The target is an N-acetyltransferase domain-containing protein from Shewanella.

Target sequence: MQVRCADIHDVAVIKTLEKLAVSDEFSDIELRHGISGDFFDEQQLNTLIKQRAIWLIFDNQIALGYLVFARFEFHLKNPLYKQLQQRYQHDEVALDWRSLHVCGPVWLDNRARGTGAFKQLYDAAETEANGQVIALIADHNERSIKAHCQHAKMRIVDFQTLAGRDFYLLLAD

Starting antibody Fv, with heavy (HC) and light (LC) chains each numbered sequentially: VH: EVQLQQSGPVLVKPGASVKISCKASGYTFTFGFIHWVRQSNGKSLEWIGRIVPQTGEKSYKHNFKDKASLTVDKSSSTAYMELHSLTSEDSAVYYCARHLVYYWGQGTTLTVSS VL: QAVVTQESALTTSPGETVTLTCRSSTGHRTSIRYVNWVQEKPDHLFTGLIAGFLRQVPGVPARFSGSLIGDKAALTITGAQTEDEAIYFCALWRSKGAVFGGGTKLTVL

Predicted starting complex, target first:
């Protein structure tokens, strides 16, 4: 399988993958703008693409998944991440908010699961980043938690009820 | 189905140490946070600290940093709190709780009496 | 150093709606959005009711709900029952831990 950074010609593919992810019960889709509907509008997708923050994985020409790996400041319009920042703004946990990246949302087709696809996506995205990485993962999504701990070397550092939903906060230094 | 079963009541003399256990069942222990809280004189609640079972990482309320030591045993799904240098002011009911609010243990009564 | 304030006692009757409130001394609206509610019944029996302001703990009766009223977090019991006679604590979750209110004793006569 091949991993690459998304460009402006990938917007239609990304939107298709987002719709597939919304219907998947094992998705961490709920970490986006609100709890339902589309994840990112076209302006947001264009911003993420310009920032090299969307990574895609393919089997030949078939897109099998994506990872969003943006700076934390991009997510501040999302009530979940806004609430998270407010909680940790005076925290002794040493988060460098300026260089902090968020791992997620992420989605993989069943054909890519168990193949190392998440590790390939994460390694590619993390190579271009510097600093700490966090992930907010819904409490029921144990598969995603395990994958982030094993392949992104993250650790669980907190549990949060945000916008009426329960999340684990994971951190990699 | 989630249960937190605590060890029984303890009577000790001032200056002693005690270790209170909290055995968890009904969920994946490494994905739960264990908080410790005490209730003195039957009304006020004080948060003592928490432990992350996956890593053993701990945090304490400032005034409990030297009083309490939190540990876990992942193989038995059990969390422990050791309390040191006990005085009569440490007499209370001590609770473990998953994610602070969701599920509470039955409490462990500690009596420190000369 | 937040102080969390609750009514010391309230009295209601079976079938009535009663609202308990919880205020943080810091006045931060986001602080009260993370208020948890727990119930203490006789013999030190603690049960979680509301997590993170809005989430009802699984198995909790539907008559218990959490809300925000102005600068206060609120626990509403719609159609109180005699078994709801208990002490109710709110807990403000902060980055380093919880601060509990003094508890509200609810009497159901």
């Amino acid at each position: 399988m091949q991993v690459r950074c998304a460009d402006i010609h990938d917007v239609a593919v990304i939107k298709t993958l987002e719709k597939l992810a919304v219907s998947d019960e094992f998705s961490d889709i709920e970490l986006r703008h609100g709890i339902s509907g589309d994840f990112f509008d076209e302006q947001q997708l264009n911003t993420l693409i310009k920032q090299r923050a969307i990574w895609l994985i393919f089997d030949n020409q078939i897109a099998l998944g994506y990872l969003v790996f943006a700076r934390f400041e991009f997510h501040l319009k999302n009530p979940l991440y806004k609430q998270l920042q407010q909680r940790y703004q005076h925290d002794e946990v040493a988060l460098d908010w300026r260089s902090l990246h968020v791992c997620g949302p992420v989605w993989l087709d069943n054909r890519a699961r168990g193949t190392g696809a998440f590790k390939q996506l994460y390694d590619a995205a993390e190579t271009e980043a510097n600093g700490q990485v966090i992930a907010l993962i819904a409490d029921h999504n144990e598969r995603s938690i395990k994958a982030h701990c094993q392949h992104a070397k993250m650790r669980i550092v907190d549990f949060q009820t945000l916008a009426g939903r329960d999340f684990y906060l994971l951190l990699a230094d | 189905e989630v249960q937190l079963q605590q060890s029984g009541p303890v009577l000790v003399k001032p200056g002693a140490s005690v270790k209170i256990s909290c055995k968890a069942s009904g969920y994946t222990f490494t994905f739960g946070f264990i908080h410790w809280v005490r209730q003195s004189n039957g009304k006020s609640l004080e948060w003592i600290g928490r432990i992350v079972p996956q890593t053993g990482e701990k945090s304490y309320k400032h005034n409990f940093k030297d009083k309490a030591s939190l540990t876990v045993d992942k193989s038995s799904s059990t969390a422990y709190m050791e309390l040191h240098s006990l005085t009569s002011e440490d007499s209370a009911v001590y609770y473990c709780a998953r994610h602070l609010v969701y599920y509470w243990g039955q409490g462990t009564t500690l009596t420190v009496s000369s | 150093q937040a102080v969390v304030t609750q009514e010391s006692a309230l009295t209601t009757s079976p079938g009535e709606t009663v609202t308990l409130t919880c205020r943080s001394s810091t006045g931060h609206r986001t602080s009260i959005r993370y208020v948890n509610w727990v119930q203490e019944k006789p013999d030190h029996l603690f049960t979680g009711l509301i997590a993170g302001f809005l989430r009802q703990v699984p198995g909790v009766p539907a008559r218990f709900s959490g809300s925000l009223i102005g600068d206060k977090a609120a626990l509403t019991i719609t159609g109180a029952q005699t078994e709801d006679e208990a002490i109710y604590f709110c807990a403000l979750w902060r980055s380093k831990g919880a601060v509990f209110g003094g508890g509200t004793k609810l009497t159901v006569l």

All structures and outcomes below are computed predictions, and none has been tested by experiment.

## Round 1: HC 50 and 102

Introducing HC R50Y and HC Y102F greatly decreases predicted affinity. In the starting design, HC R50 in CDR-H2 forms a salt bridge with target D158 and a hydrogen bond to the backbone of target V157. HC Y102 in CDR-H3 packs against target F159 and D166 and hydrogen-bonds to the latter. The variant cannot be placed reliably, plausibly because the charge and hydroxyl serving these aspartates are both gone. The starting sequence remains the working design.

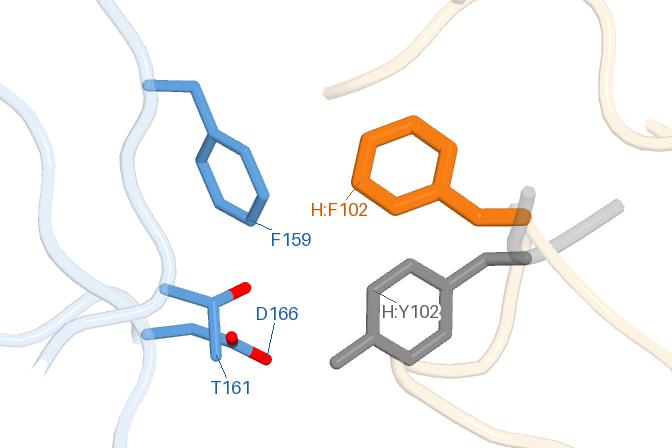
HC Y102F beside target F159, T161 and D166, with the old side chain gray, the new one orange and target residues blue. Throughout, dashed lines are the polar contacts of just the one model drawn; the text goes by what most predictions agree on, which may be fewer bonds.

## Round 2: HC 32 and 99, LC 95

The predicted consequence of HC G32T, HC H99P and LC S95Q is much weaker binding. HC G32 grazes target Y168, HC H99 packs against target F159 and Y168 and hydrogen-bonds to the tyrosine, and LC S95 rests on target D91. Proline removes the imidazole and constrains the backbone, which may disturb CDR-H3, but with no dependable model the three effects cannot be separated. All are discarded.

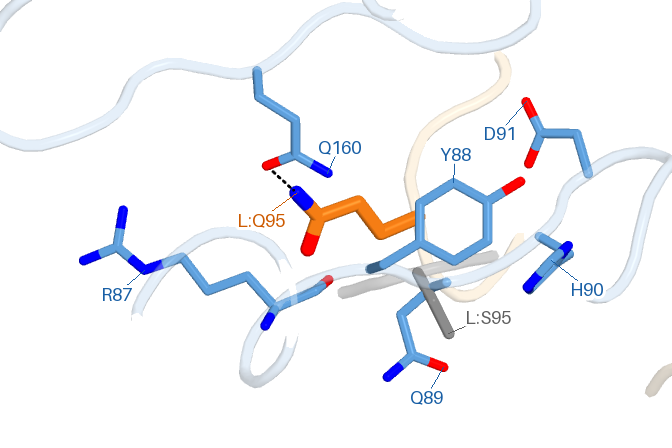
LC S95Q with target R87, Y88, Q89, H90, D91 and Q160.

## Round 3: HC 28, 30 and 57

The HC T28W, HC T30V and HC E57Q variant shows far poorer predicted binding. HC T28 in CDR-H1 donates a hydrogen bond to E142 on a target helix, whereas HC T30 only brushes target I156, and HC E57 target R155 and V157. Replacing a small hydroxyl side chain with a bulky indole is a likely cause, though the variant's placement is too uncertain to tell. The working design stands.

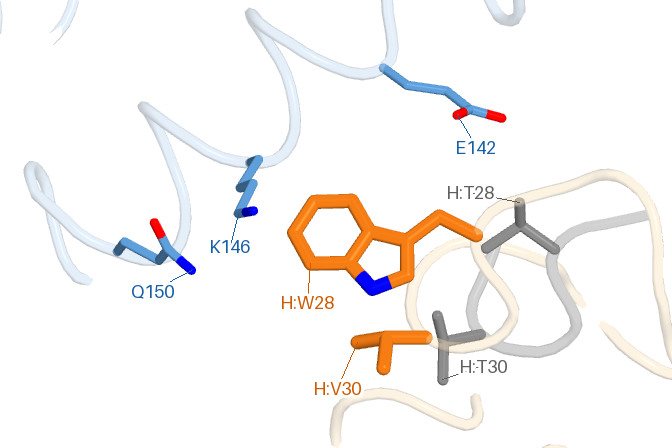
HC T28W and HC T30V near target E142, K146 and Q150.

## Round 4: LC 52

Introducing LC G52D decreases predicted affinity, and the edit is dropped. This CDR-L2 glycine lies just within reach of target T161. The variant yields no trustworthy arrangement, but one inference is that a charged side chain fits poorly where there was only backbone.

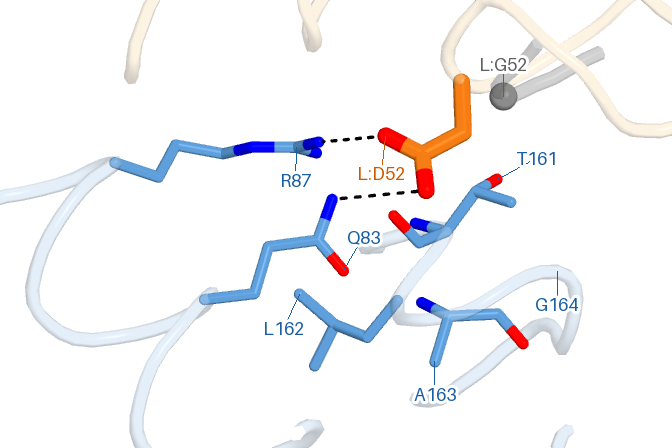
LC G52D with target Q83, R87 and T161 through G164.

## Round 5: LC 94 and 95

The computed consequence of LC R94Y and LC S95P is essentially preserved binding. In CDR-L3, LC Y94 skims target R87 as the arginine did, while LC P95 packs against target Y88 instead of D91. Neighboring LC K96 loses its packing and salt bridge with target E92. The new contact may offset that loss, and the pair is not adopted.

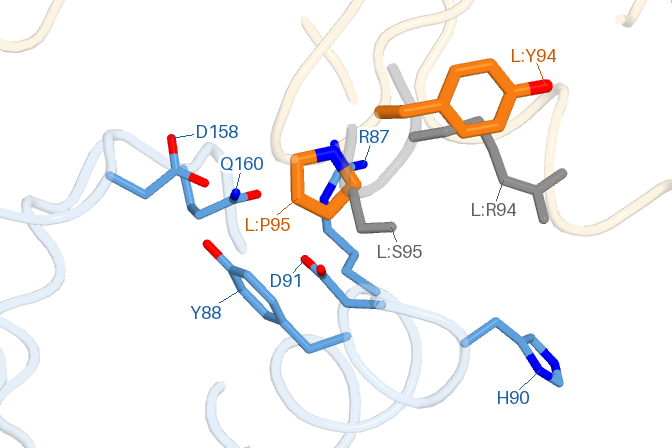
LC R94Y and LC S95P among target R87, Y88, H90, D91, D158 and Q160.

## Round 6: HC 50 and LC 34

The HC R50E and LC Y34F variant shows much poorer predicted binding and is set aside. LC Y34 in CDR-L1 has only marginal contact with target Q83, whereas glutamate at HC 50 would face target D158 with a like charge. No reliable complex emerges. Together with round 1, this suggests that the arginine matters, although neither round changes it alone.

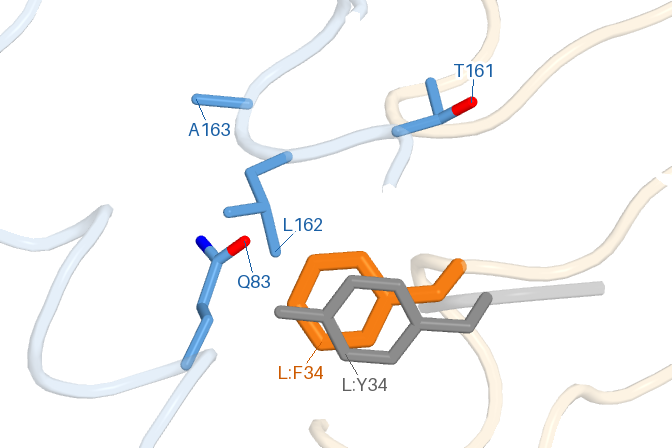
LC Y34F, overlaid on the earlier design's pose, with target Q83, T161, L162 and A163.

## Round 7: HC 98, LC 94 and 95

Introducing HC R98T, LC R94Q and LC S95V increases predicted affinity. HC 98 gives up a faint contact with target Y168. LC 94 advances from grazing target R87 to a backbone hydrogen bond with it, and LC 95 trades packing on target D91 for light contact with R87, H90 and E92.

Elsewhere, HC L100 gains packing on target F159, HC Y102 a hydrogen bond to target T161, and LC R55 packing on target R165. HC F33 loses target F159, and HC H99 loses target Y168. The loops appear to resettle, perhaps helped by having less positive charge near target R87, but no single edit can be credited. All three enter the working design.

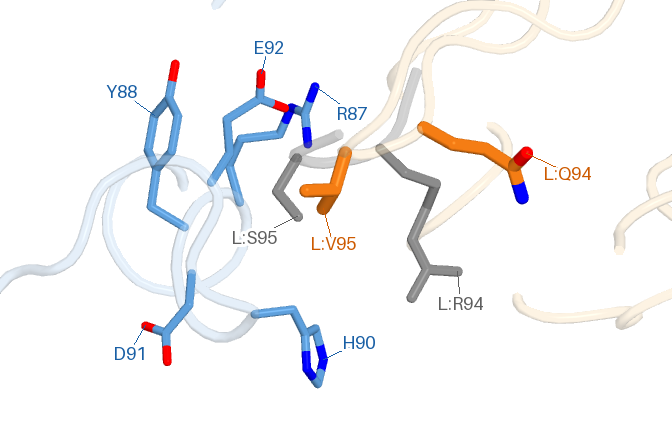
LC R94Q and LC S95V with target R87, Y88, H90, D91 and E92.

## Round 8: HC 28 and 31, LC 55

The predicted consequence of HC T28Y, HC F31L and LC R55H is greatly weakened binding. HC T28 hydrogen-bonds to target E142, and HC F31 nestles among target E142, I145, K146, I156 and Y168, with a backbone hydrogen bond to the last. LC R55 lies along target T161, G164 and R165 and forms a salt bridge with D166. Leucine would fill less space, and histidine is shorter than arginine and mostly neutral. Any of the edits could explain why no convincing complex forms, and none is kept.

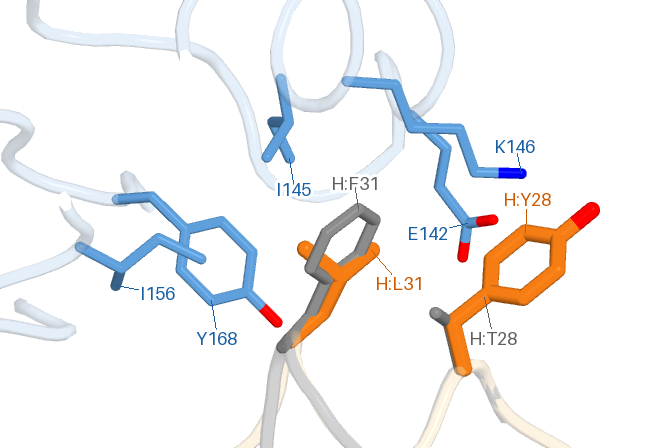
HC T28Y and HC F31L, superposed on the earlier pose, with target E142, I145, K146, I156 and Y168.

## Round 9: HC 99

The HC H99D variant shows far poorer predicted binding and is rejected. In the working design, the histidine packs against target F159, while the variant has no well-defined placement. Aspartate probably pays a penalty for burying charge beside an aromatic ring. Like proline in round 2, it also lacks histidine's flat aromatic face.

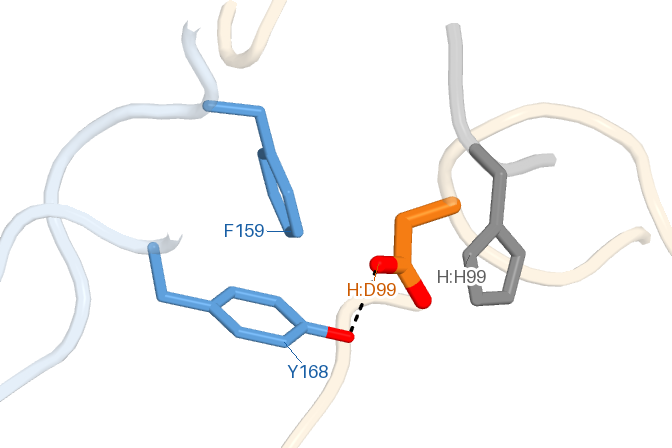
HC H99D beside target F159 and Y168.

## Round 10: LC 93

Introducing LC W93V sharply decreases predicted affinity, so tryptophan stays. It makes only slight contact with target R87 in the working design, too little to explain the loss of a reliable complex. The large ring may instead support CDR-L3 or the junction between the antibody chains.

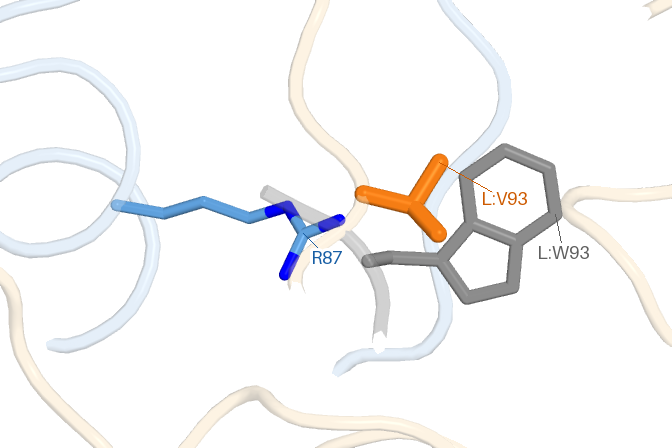
LC W93V beside target R87.

## Round 11: HC 99 and 100

The modelled consequence of HC H99D and HC L100G is much weaker binding. Both original residues pack against target F159, and the variant cannot be positioned with confidence. Glycine removes a hydrophobic side chain and may loosen the loop, but the aspartate is already very damaging alone, so glycine's share is unknown. Neither is retained.

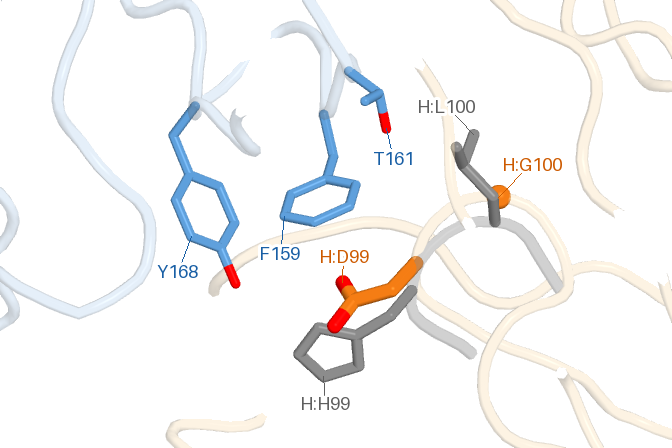
HC H99D and HC L100G, overlaid on the earlier pose, with target F159, T161 and Y168.

## Round 12: LC 54, 55 and 95

The LC L54I, LC R55P and LC V95G variant shows far poorer predicted binding. LC L54 grazes target G164, and LC V95 lightly meets target R87, H90 and E92. The most substantial contacts belong to LC R55, including its salt bridge with target D166. As in round 8, losing that arginine accompanies an unresolved complex, which suggests its importance without isolating it. The working design is unchanged.

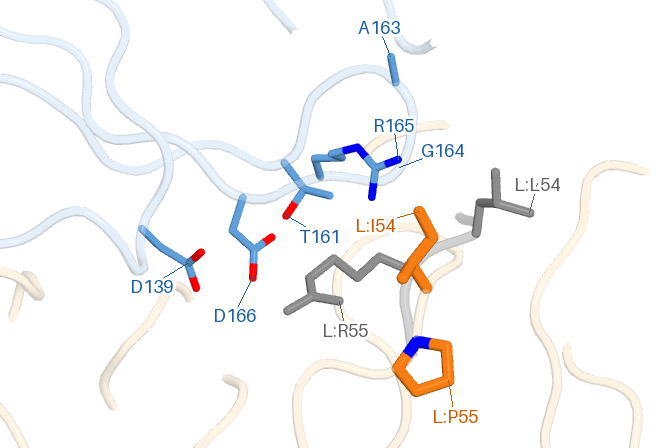
LC L54I and LC R55P, superposed on the earlier pose, with target D139, T161 and A163 through D166.

## Round 13: HC 33

Introducing HC F33I increases predicted affinity, and the edit is carried forward. The CDR-H1 phenylalanine packs along target I156, V157 and D158, whereas isoleucine packs only on D158. HC R50 recovers its hydrogen bond to the target V157 backbone, while HC F31 loses its backbone bond to target Y168 and LC R55 its packing on target T161 and R165. The smaller side chain may let the arginine of CDR-H2 settle against the strand, so fit seems to matter more than contact area here.

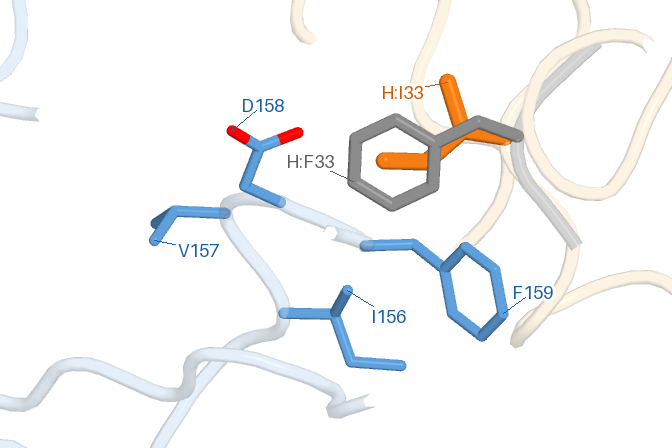
HC F33I along target I156, V157, D158 and F159.

## Round 14: LC 34 and 51

The predicted consequence of LC Y34W and LC A51Q is strengthened binding. LC Y34 by now packs on target R87. Tryptophan extends this to target Q86 and Q160 and hydrogen-bonds to the T161 backbone. At framework position LC 51, alanine grazes target D166, and glutamine also brushes F159 and T161.

HC V52, HC L100 and LC R55 gain packing on target I156, Q160 and T161, respectively, while HC Y102 loses packing on target F159 and D166. An indole spanning helix and strand is a plausible source of the gain, although the edits are only tested together. Both join the working design.

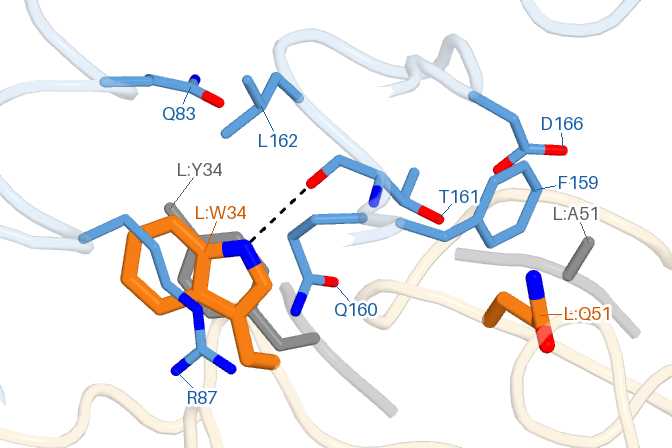
LC Y34W and LC A51Q with target Q83, R87, F159 through L162, and D166.

## Round 15: HC 100 and 102, LC 29

The HC L100I, HC Y102S and LC R29K variant shows much poorer predicted binding and is discarded. HC L100 packs against target F159 and Q160, HC Y102 hydrogen-bonds to target D166, and LC R29 has no consistent target contact. No dependable model results. Isoleucine's earlier branching may spoil the packing, and serine is probably too short to place its hydroxyl where tyrosine does.

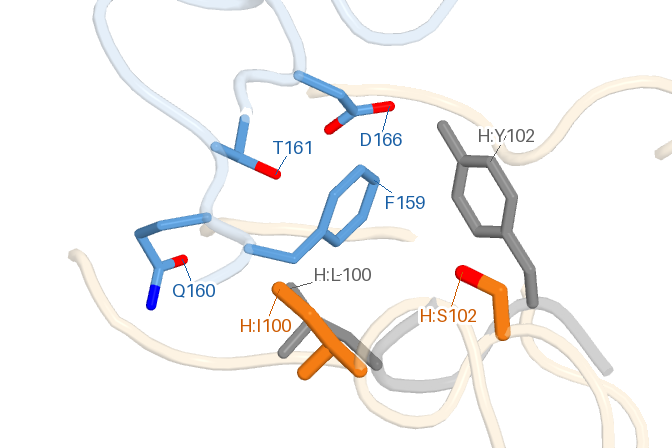
HC L100I and HC Y102S, overlaid on the earlier pose, with target F159, Q160, T161 and D166.

## The final design and the target's preferences

The best design is that of round 14, combining HC F33I and R98T with LC Y34W, A51Q, R94Q and S95V. Its interface is confidently modelled, and its predicted binding is far better than at the start.

Final sequence: VH: EVQLQQSGPVLVKPGASVKISCKASGYTFTFGIIHWVRQSNGKSLEWIGRIVPQTGEKSYKHNFKDKASLTVDKSSSTAYMELHSLTSEDSAVYYCATHLVYYWGQGTTLTVSS VL: QAVVTQESALTTSPGETVTLTCRSSTGHRTSIRWVNWVQEKPDHLFTGLIQGFLRQVPGVPARFSGSLIGDKAALTITGAQTEDEAIYFCALWQVKGAVFGGGTKLTVL

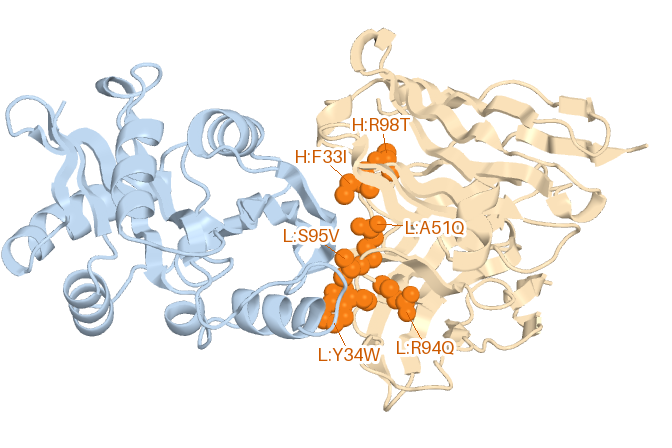
The final complex, with the target pale blue, the binder pale orange and side chains that differ from the start as orange spheres.

The predictions favor a binder that covers the target's strands from R155 to Y168 and reaches the adjoining helices. Arginines at HC 50 and LC 55 pair with target D158 and D166, while hydroxyls at HC 28 and HC 102 serve target E142 and D166. HC F31 supplies an aromatic ring near target I145, I156 and Y168, and HC H99 and L100 cover target F159. Isoleucine is preferred to phenylalanine at HC 33. LC W34 links target R87 to the T161 backbone, and LC W93 is worth retaining despite its modest contact. LC 94 and 95 tolerate more variation.

The predictions most directly disfavor aspartate at HC 99 or LC 52 and valine at LC 93. With less certainty, because these edits occur only in combinations, they also argue against bulky aromatics at HC 28, shrinking HC 31, and removing the arginines or the tyrosine hydroxyl that meet the target's aspartates.